The target is a DNA-binding protein from Mycobacteriales.

Target sequence: MSYPDDTARGVKTLGIRLKPDIHAQLSFIAQLRGGSITDEIQTAIVSHIQAAGNDPDLKGKADAVRAEMEREAAARQEAIATLFALGGSTESTTGRGRRTQKAGDAASDG

Starting binder sequence: SSGEPTVHVIAMPDEENGGPAVVIIIPNADGSHEKVKVSADEAMLFIKWLAKMNGDPELIDQAKKLIEDFAEEPPEEQKEAAEGAKEIIAALS

Predicted complex (target, then binder):
């Protein structure tokens, strides 16, 4: 997070040091292909996602997350269907839905 | 080259889609910068890749918090933050 002045204005920024070896390799490949370092990073991200899709441990974790999301979506769809079948409009917007506490404890004052 | 190149990640509103977007600023070897505006989802993919390559898994939580904090701000505060972010982007350009 930036200095207090940025926090007072609400600017959300993060500086990330890139290892010089990685930066140099990406820059060199971009020059060889006649493209930008951004293009090479995007290519690397796609390749990384494809490799992760072949990782059995990560696949197991992803399947567990999908199963949980499917249960939540089904429960929500059943609740919505019951609401409309019963003709109720219990989802009044009087309270703007659930306002979470500010995400992250660092934002408690801002 | 000298020193470690720094990538900047800046949360901004996405005026077309109404959700958060992220501007990523990447230094070139010659001192110039490349700027790309991406969705929050694309930014998280980029950050996850960086965290792995840099060996810094805390970057994932930091980026997620940065985007969530921005998205939770009222529209008026998002607009003020966007104006400040444009100044930072101009200074880096």
């Amino acid at each position: 997070m930036s200095y207090p002045d940025d926090t007072a204005r609400g600017v959300k920024t993060l500086g990330i040091r890139l290892k010089p070896d990685i930066h140099a390799q990406l820059s060199f490949i971009a020059q060889l292909r006649g493209g930008s370092i951004t293009d090479e990073i995007q290519t690397a991200i796609v390749s990384h996602i494809q490799a992760a899709g072949n990782d059995p441990d990560l696949k197991g974790k992803a399947d567990a997350v999908r199963a949980e999301m499917e249960r939540e979506a089904a429960a929500r769809q059943e609740a919505i269907a019951t609401l409309f079948a019963l003709g109720g409009s219990t989802e009044s917007t009087t309270g703007r839905g659930r306002r979470t506490q500010k995400a992250g404890d660092a934002a408690s004052d801002g | 080259s000298s020193g470690e190149p720094t990538v900047h990640v800046i949360a901004m509103p996405d005026e077309e889609n109404g959700g958060p977007a992220v501007v990523i600023i990447i230094p070139n070897a010659d001192g110039s910068h490349e700027k790309v505006k991406v969705s929050a989802d694309e930014a998280m993919l980029f950050i996850k890749w960086l965290a792995k390559m840099n060996g810094d898994p805390e970057l994932i939580d930091q980026a997620k918090k940065l985007i969530e904090d921005f998205a939770e701000e009222p529209p008026e505060e998002q607009k003020e933050a966007a104006e400040g972010a444009k100044e930072i982007i101009a200074a880096l350009s």

The structures and binding effects described here, however plausible, were all computed rather than measured.

## Design 1: K52A

Predicted binding strength for the K52A variant was higher than for the starting binder. Neither lysine nor alanine at this position in the binder's first helix kept a steady hold on the target. Elsewhere, binder Glu80 gained a salt bridge to target Arg9, while hydrogen bonds from binder Glu34 to target Thr38 and from binder Asn54 to target Lys19 disappeared. The benefit may have been indirect, since these contacts did not clearly explain it. This design became the current lead.

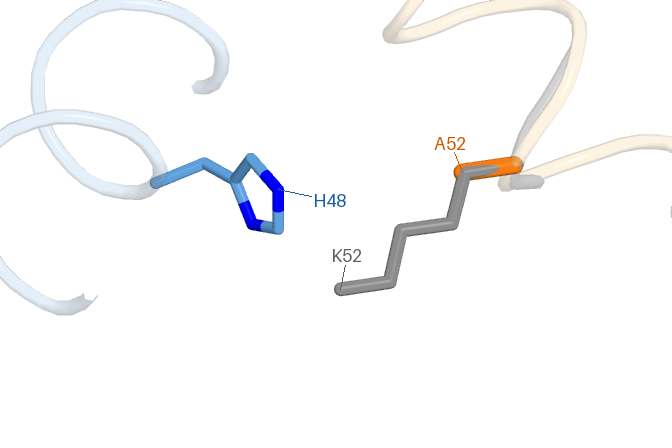
The K52A swap near target His48, with the old side chain in gray, the new one in orange and the target in blue. These views use one predicted model apiece and draw its polar contacts as dashes; only those that persist from model to model count as bonds in the text.

## Design 2: E34Y

E34Y was a large loss for predicted binding. In the current lead, Glu34 on the binder's third strand only grazed target Ser36, Ile37 and Thr38. The tyrosine variant could not be placed reliably, so its contacts were unknown. A bulky ring may have fitted poorly where a flexible, polar side chain could adjust to the target's hydroxyl groups.

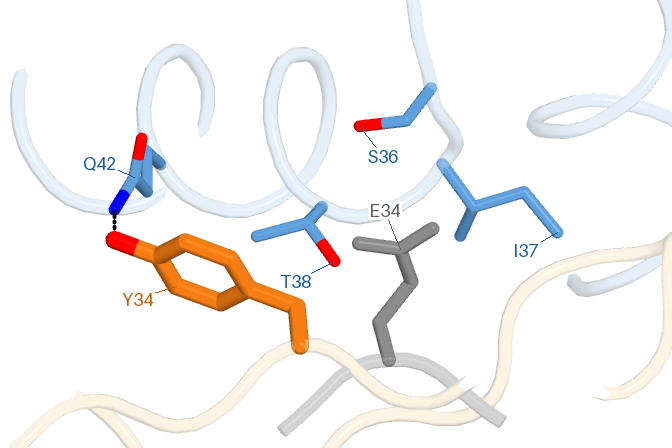
The E34Y swap with target Ser36, Ile37, Thr38 and Gln42.

## Design 3: P5G

According to the prediction, P5G made the binder worse at holding the target. Pro5, in the loop before the binder's first strand, rested against target Leu18, Pro20 and His23. Glycine kept the backbone hydrogen bond to Leu18 but gave up all that packing. Removing the proline ring probably cost both nonpolar contact and loop stiffness.

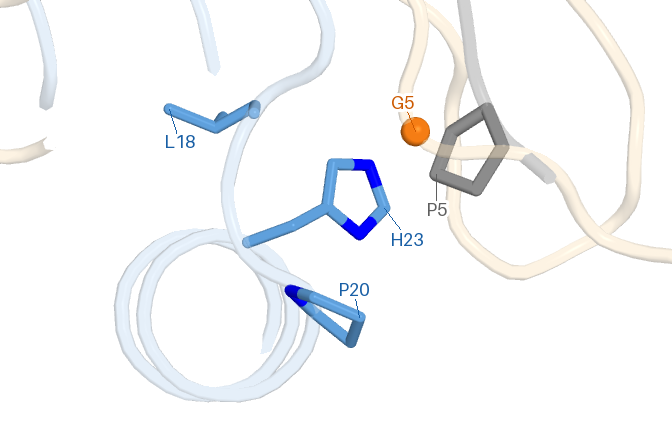
The P5G swap beside target Leu18, Pro20 and His23.

## Design 4: F70L

Computed binding for the F70L variant was about level with the current lead. Phe70, in the binder's second helix, lay against target Lys12, and leucine did the same. Lysine has a long hydrocarbon stem beneath its charge, and either nonpolar side chain could plausibly cover it. The lead kept phenylalanine.

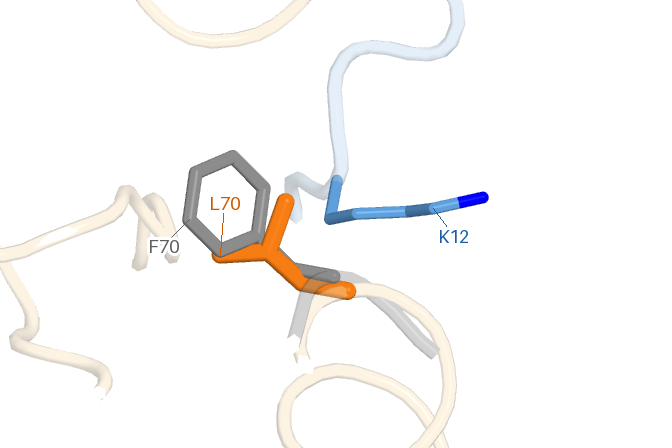
The F70L swap next to target Lys12.

## Design 5: N28V

N28V was a loss for modelled binding. Asn28, on the binder's second strand, made only glancing contact with target His23 and Ile37, and the valine variant gave no dependable bound structure. Such light contacts did not explain the loss, although asparagine may have supported the local backbone shape.

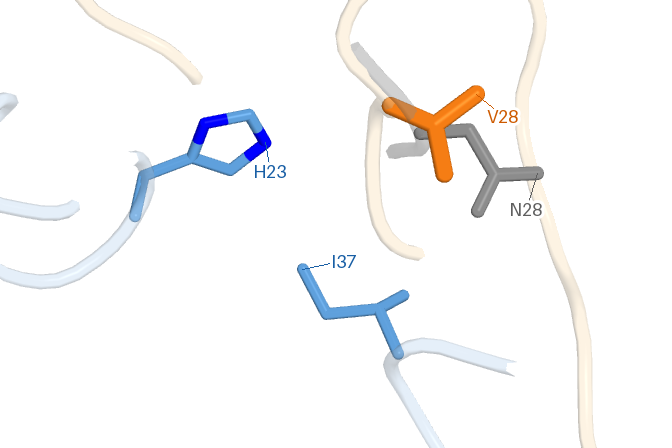
The N28V swap with target His23 and Ile37.

## Design 6: F70D

F70D was predicted to weaken the binder's hold. It replaced the second-helix ring that covered target Lys12 with a short, negatively charged side chain, and the bound arrangement became uncertain. An acid beside a lysine can look attractive, but the tolerance for leucine and the loss with aspartate together suggested that nonpolar packing mattered more here than opposite charge.

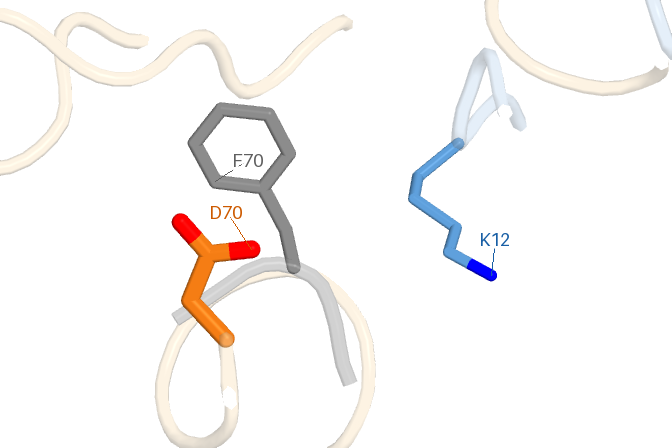
The F70D variant laid onto the earlier design's pose, beside target Lys12.

## Design 7: L92Y

Predicted affinity for the L92Y variant was higher than for the current lead. Leu92, in the loop at the binder's C-terminus, had no lasting contact with the target, whereas tyrosine packed against target Tyr3. Binder Asp69 also came to rest on target Lys12. The longer aromatic side chain may have reached a surface that leucine could not. The swap was carried forward with K52A.

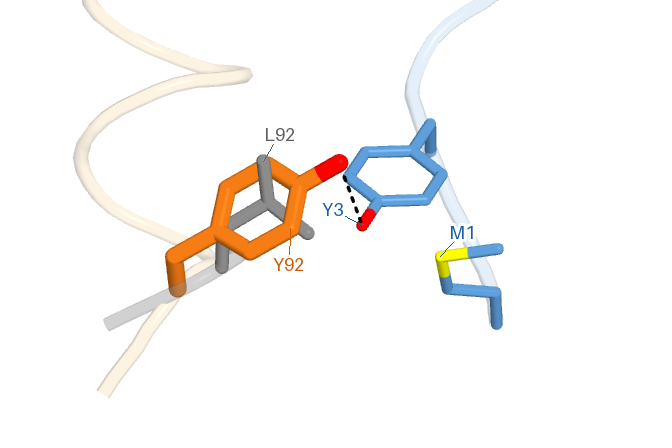
The L92Y swap with target Met1 and Tyr3.

## Design 8: V9D

V9D was a severe loss for computed binding. Val9 sat in the binder's first strand, which paired with a target strand, and its backbone formed hydrogen bonds with target Thr13 and Leu14. No trustworthy complex emerged with aspartate. This residue is a poor strand former, and its charge was probably also costly beside the target's nonpolar side chains.

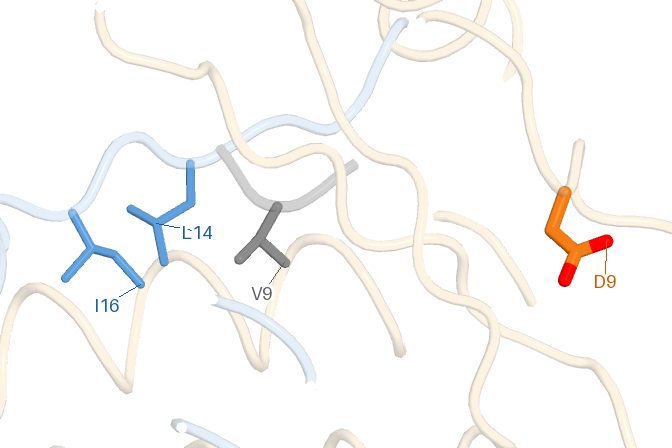
The V9D variant laid onto the earlier design's pose, with target Leu14 and Ile16.

## Design 9: V7L

According to the prediction, V7L made the binder much worse at holding the target. Yet leucine at this first-strand position kept both of valine's interactions: the backbone hydrogen bond with target Ile16 and the packing on target Leu18. Nearby, binder Glu4 stopped packing on target Arg17, but the contacts hardly accounted for so large a drop. The site may have needed valine's compact shape.

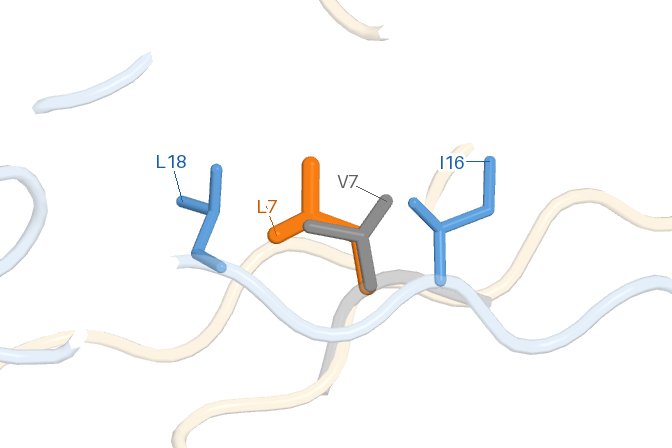
The V7L swap beside target Ile16 and Leu18.

## Design 10: N54Y

Modelled binding for the N54Y variant fell far below that of the current lead. Asn54, in the binder's first helix, formed a hydrogen bond with the backbone of target Arg17. With tyrosine, the binder's placement was unresolved. A small amide suits a close approach to exposed backbone, and the much larger ring probably could not reproduce that geometry.

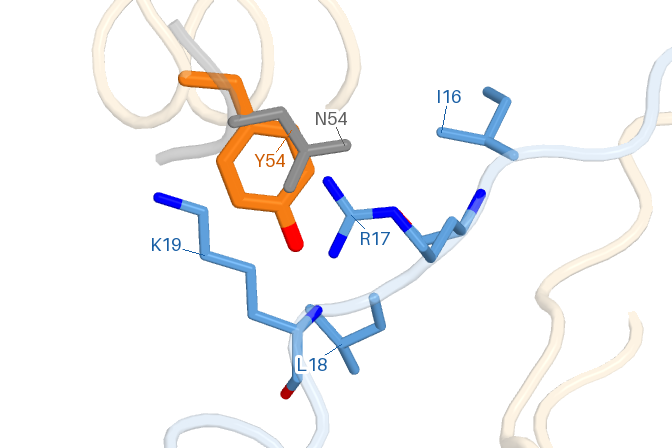
The N54Y variant laid onto the earlier design's pose, with target Ile16, Arg17, Leu18 and Lys19.

## Design 11: Y92S

Y92S was a loss for predicted binding. Serine in the binder's terminal loop gave up the packing on target Tyr3 and found no steady replacement. The salt bridge between binder Glu80 and target Arg9 also vanished. Both leucine and serine had now ranked below tyrosine, suggesting that its ring offered something that neither an aliphatic group nor a hydroxyl alone could supply. Tyr92 stayed.

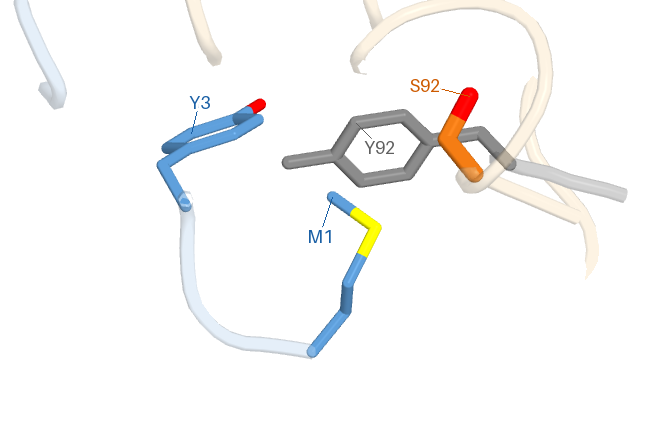
The Y92S swap with target Met1 and Tyr3.

## Design 12: F46W

F46W was predicted to make the binder better at holding the target. Phe46, in the binder's first helix, touched Ile41 and Ile45 on a target helix. Tryptophan kept both and also reached target Thr38 and Gln42, while binder Trp49 gained contact with target Leu18. The broader ring's coverage apparently outweighed packing lost elsewhere, including that of binder Ile26 on target Ile41. F46W joined K52A and L92Y in the current lead.

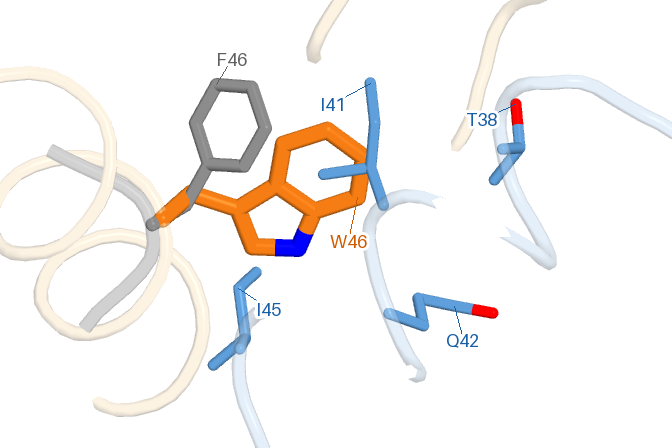
The F46W swap against target Thr38, Ile41, Gln42 and Ile45.

## Design 13: V9L

Expected binding strength for the V9L variant roughly matched the current lead. Leucine preserved the first strand's backbone hydrogen bonds to target Thr13 and Leu14. Given the aspartate result, binder position 9 seemed to need nonpolar character while allowing some extra size. The same swap had been costly at position 7, so tolerance differed even along one strand. Val9 was retained.

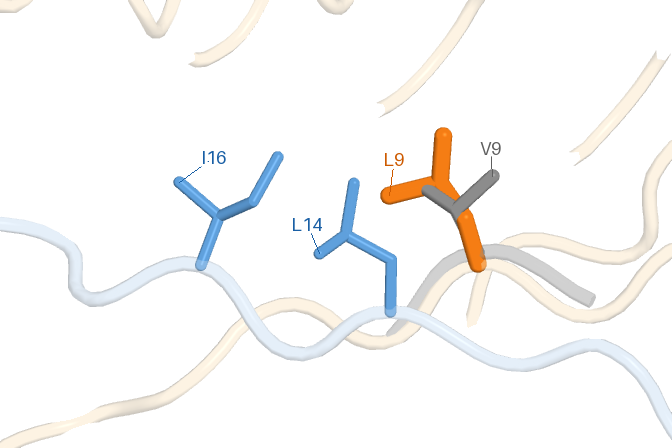
The V9L swap beside target Leu14 and Ile16.

## Design 14: E87V

E87V was essentially binding-neutral in the prediction. Glu87, in the binder's third helix, formed a salt bridge with target Arg9, whereas valine made no persistent contact. The bridge probably contributed little overall, as often happens when charged groups can interact with water instead. The lead was unchanged.

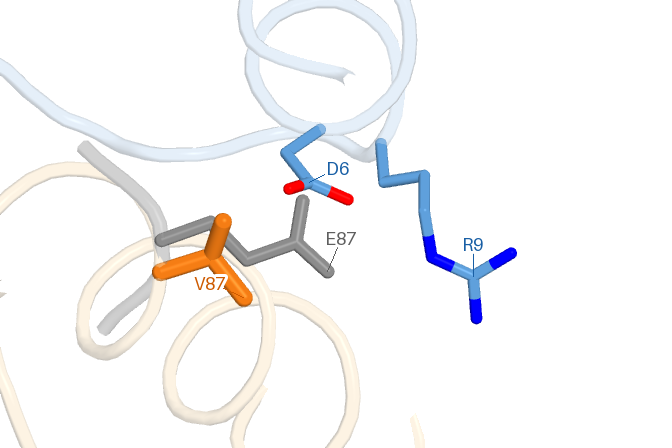
The E87V swap with target Asp6 and Arg9.

## Design 15: L45M

According to the prediction, L45M left the binder about as good at holding the target. Leucine and methionine at this first-helix position both leaned on target Ile49. They are similar in size and both nonpolar, which likely let one stand in for the other. Leu45 remained in the lead.

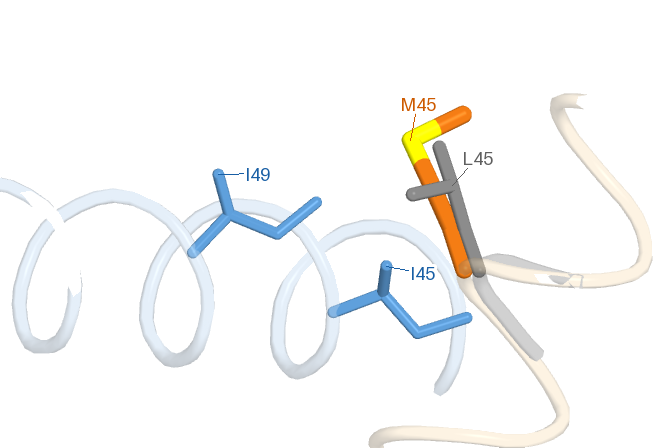
The L45M swap near target Ile45 and Ile49.

## Design 16: M53H

Computed affinity for the M53H variant was lower than for the current lead. Met53, in the binder's first helix, packed against target Ile22, but histidine only brushed that residue and target Lys19. Binder Trp49 also lost its contact with target Leu18. A rigid, polar ring probably followed this hydrophobic surface less closely than flexible methionine did.

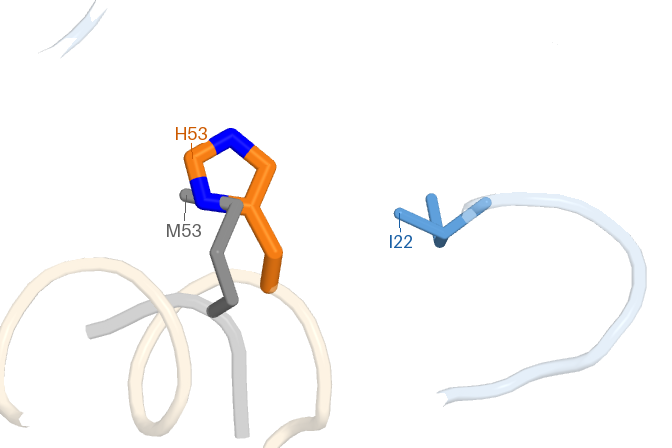
The M53H swap beside target Ile22.

## Design 17: E87S

E87S was about neutral for predicted binding and was not kept. Like valine, serine removed the salt bridge from the binder's third helix to target Arg9 without forming another stable contact. Two quite different replacements had given the same result, strengthening the inference that this bridge was dispensable.

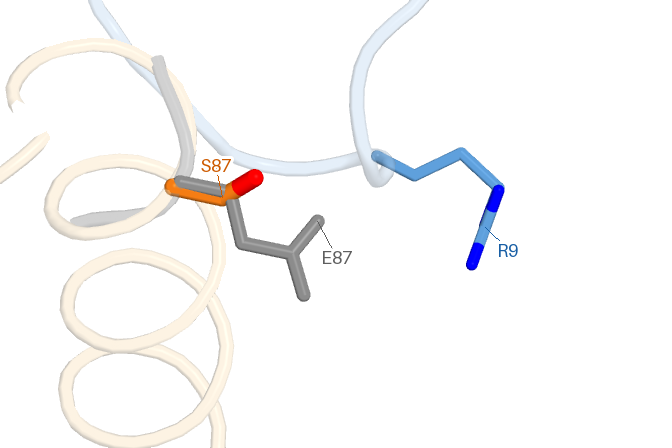
The E87S swap next to target Arg9.

## The best design and what the target favors

Design 12, carrying K52A, L92Y and F46W, ranked best in the series. Its predicted binding was far better than that of the starting binder, and its interface was modelled with confidence.

Final binder sequence: SSGEPTVHVIAMPDEENGGPAVVIIIPNADGSHEKVKVSADEAMLWIKWLAAMNGDPELIDQAKKLIEDFAEEPPEEQKEAAEGAKEIIAAYS

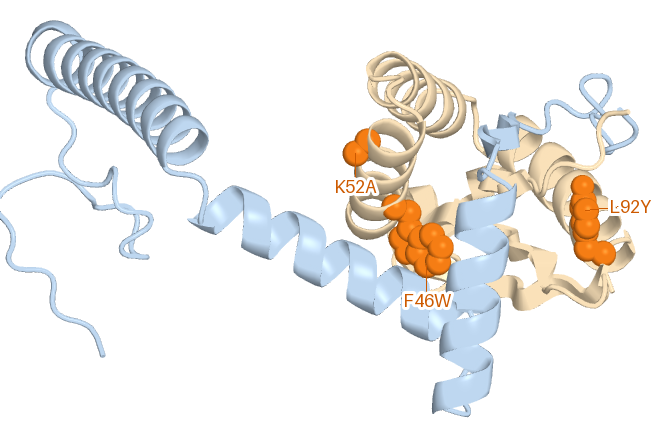
The whole final complex, with the target in pale blue, the binder in pale orange and the side chains that differ from the start as orange spheres.

The predictions favor a binder strand that pairs, backbone to backbone, with the target stretch from Lys12 to Leu18. On the binder, that means proline at position 5, compact valine at 7 and a nonpolar residue such as valine or leucine at 9. They also favor a hydrophobic face on the binder's first helix, with Trp46 and Trp49 covering target Ile41 and Ile45, Met53 on target Ile22, and leucine or methionine at 45 against target Ile49.

Around this core, the preferred binder residues are asparagine at 54 for the backbone of target Arg17, a nonpolar side chain at 70 for target Lys12, and glutamate at 34, which hydrogen-bonded to target Thr38 in the final complex. Binder Ala52, Asn28 and Tyr92 are favored for less certain reasons, as even the packing of Tyr92 on target Tyr3 was not among the final contacts. The salt bridge from binder Glu87 appears optional.

The swaps most worth avoiding, by these predictions, are aspartate at binder position 9, leucine at 7 and bulky tyrosine at 34 or 54, followed by those that give up nonpolar packing at 5, 53 or 70.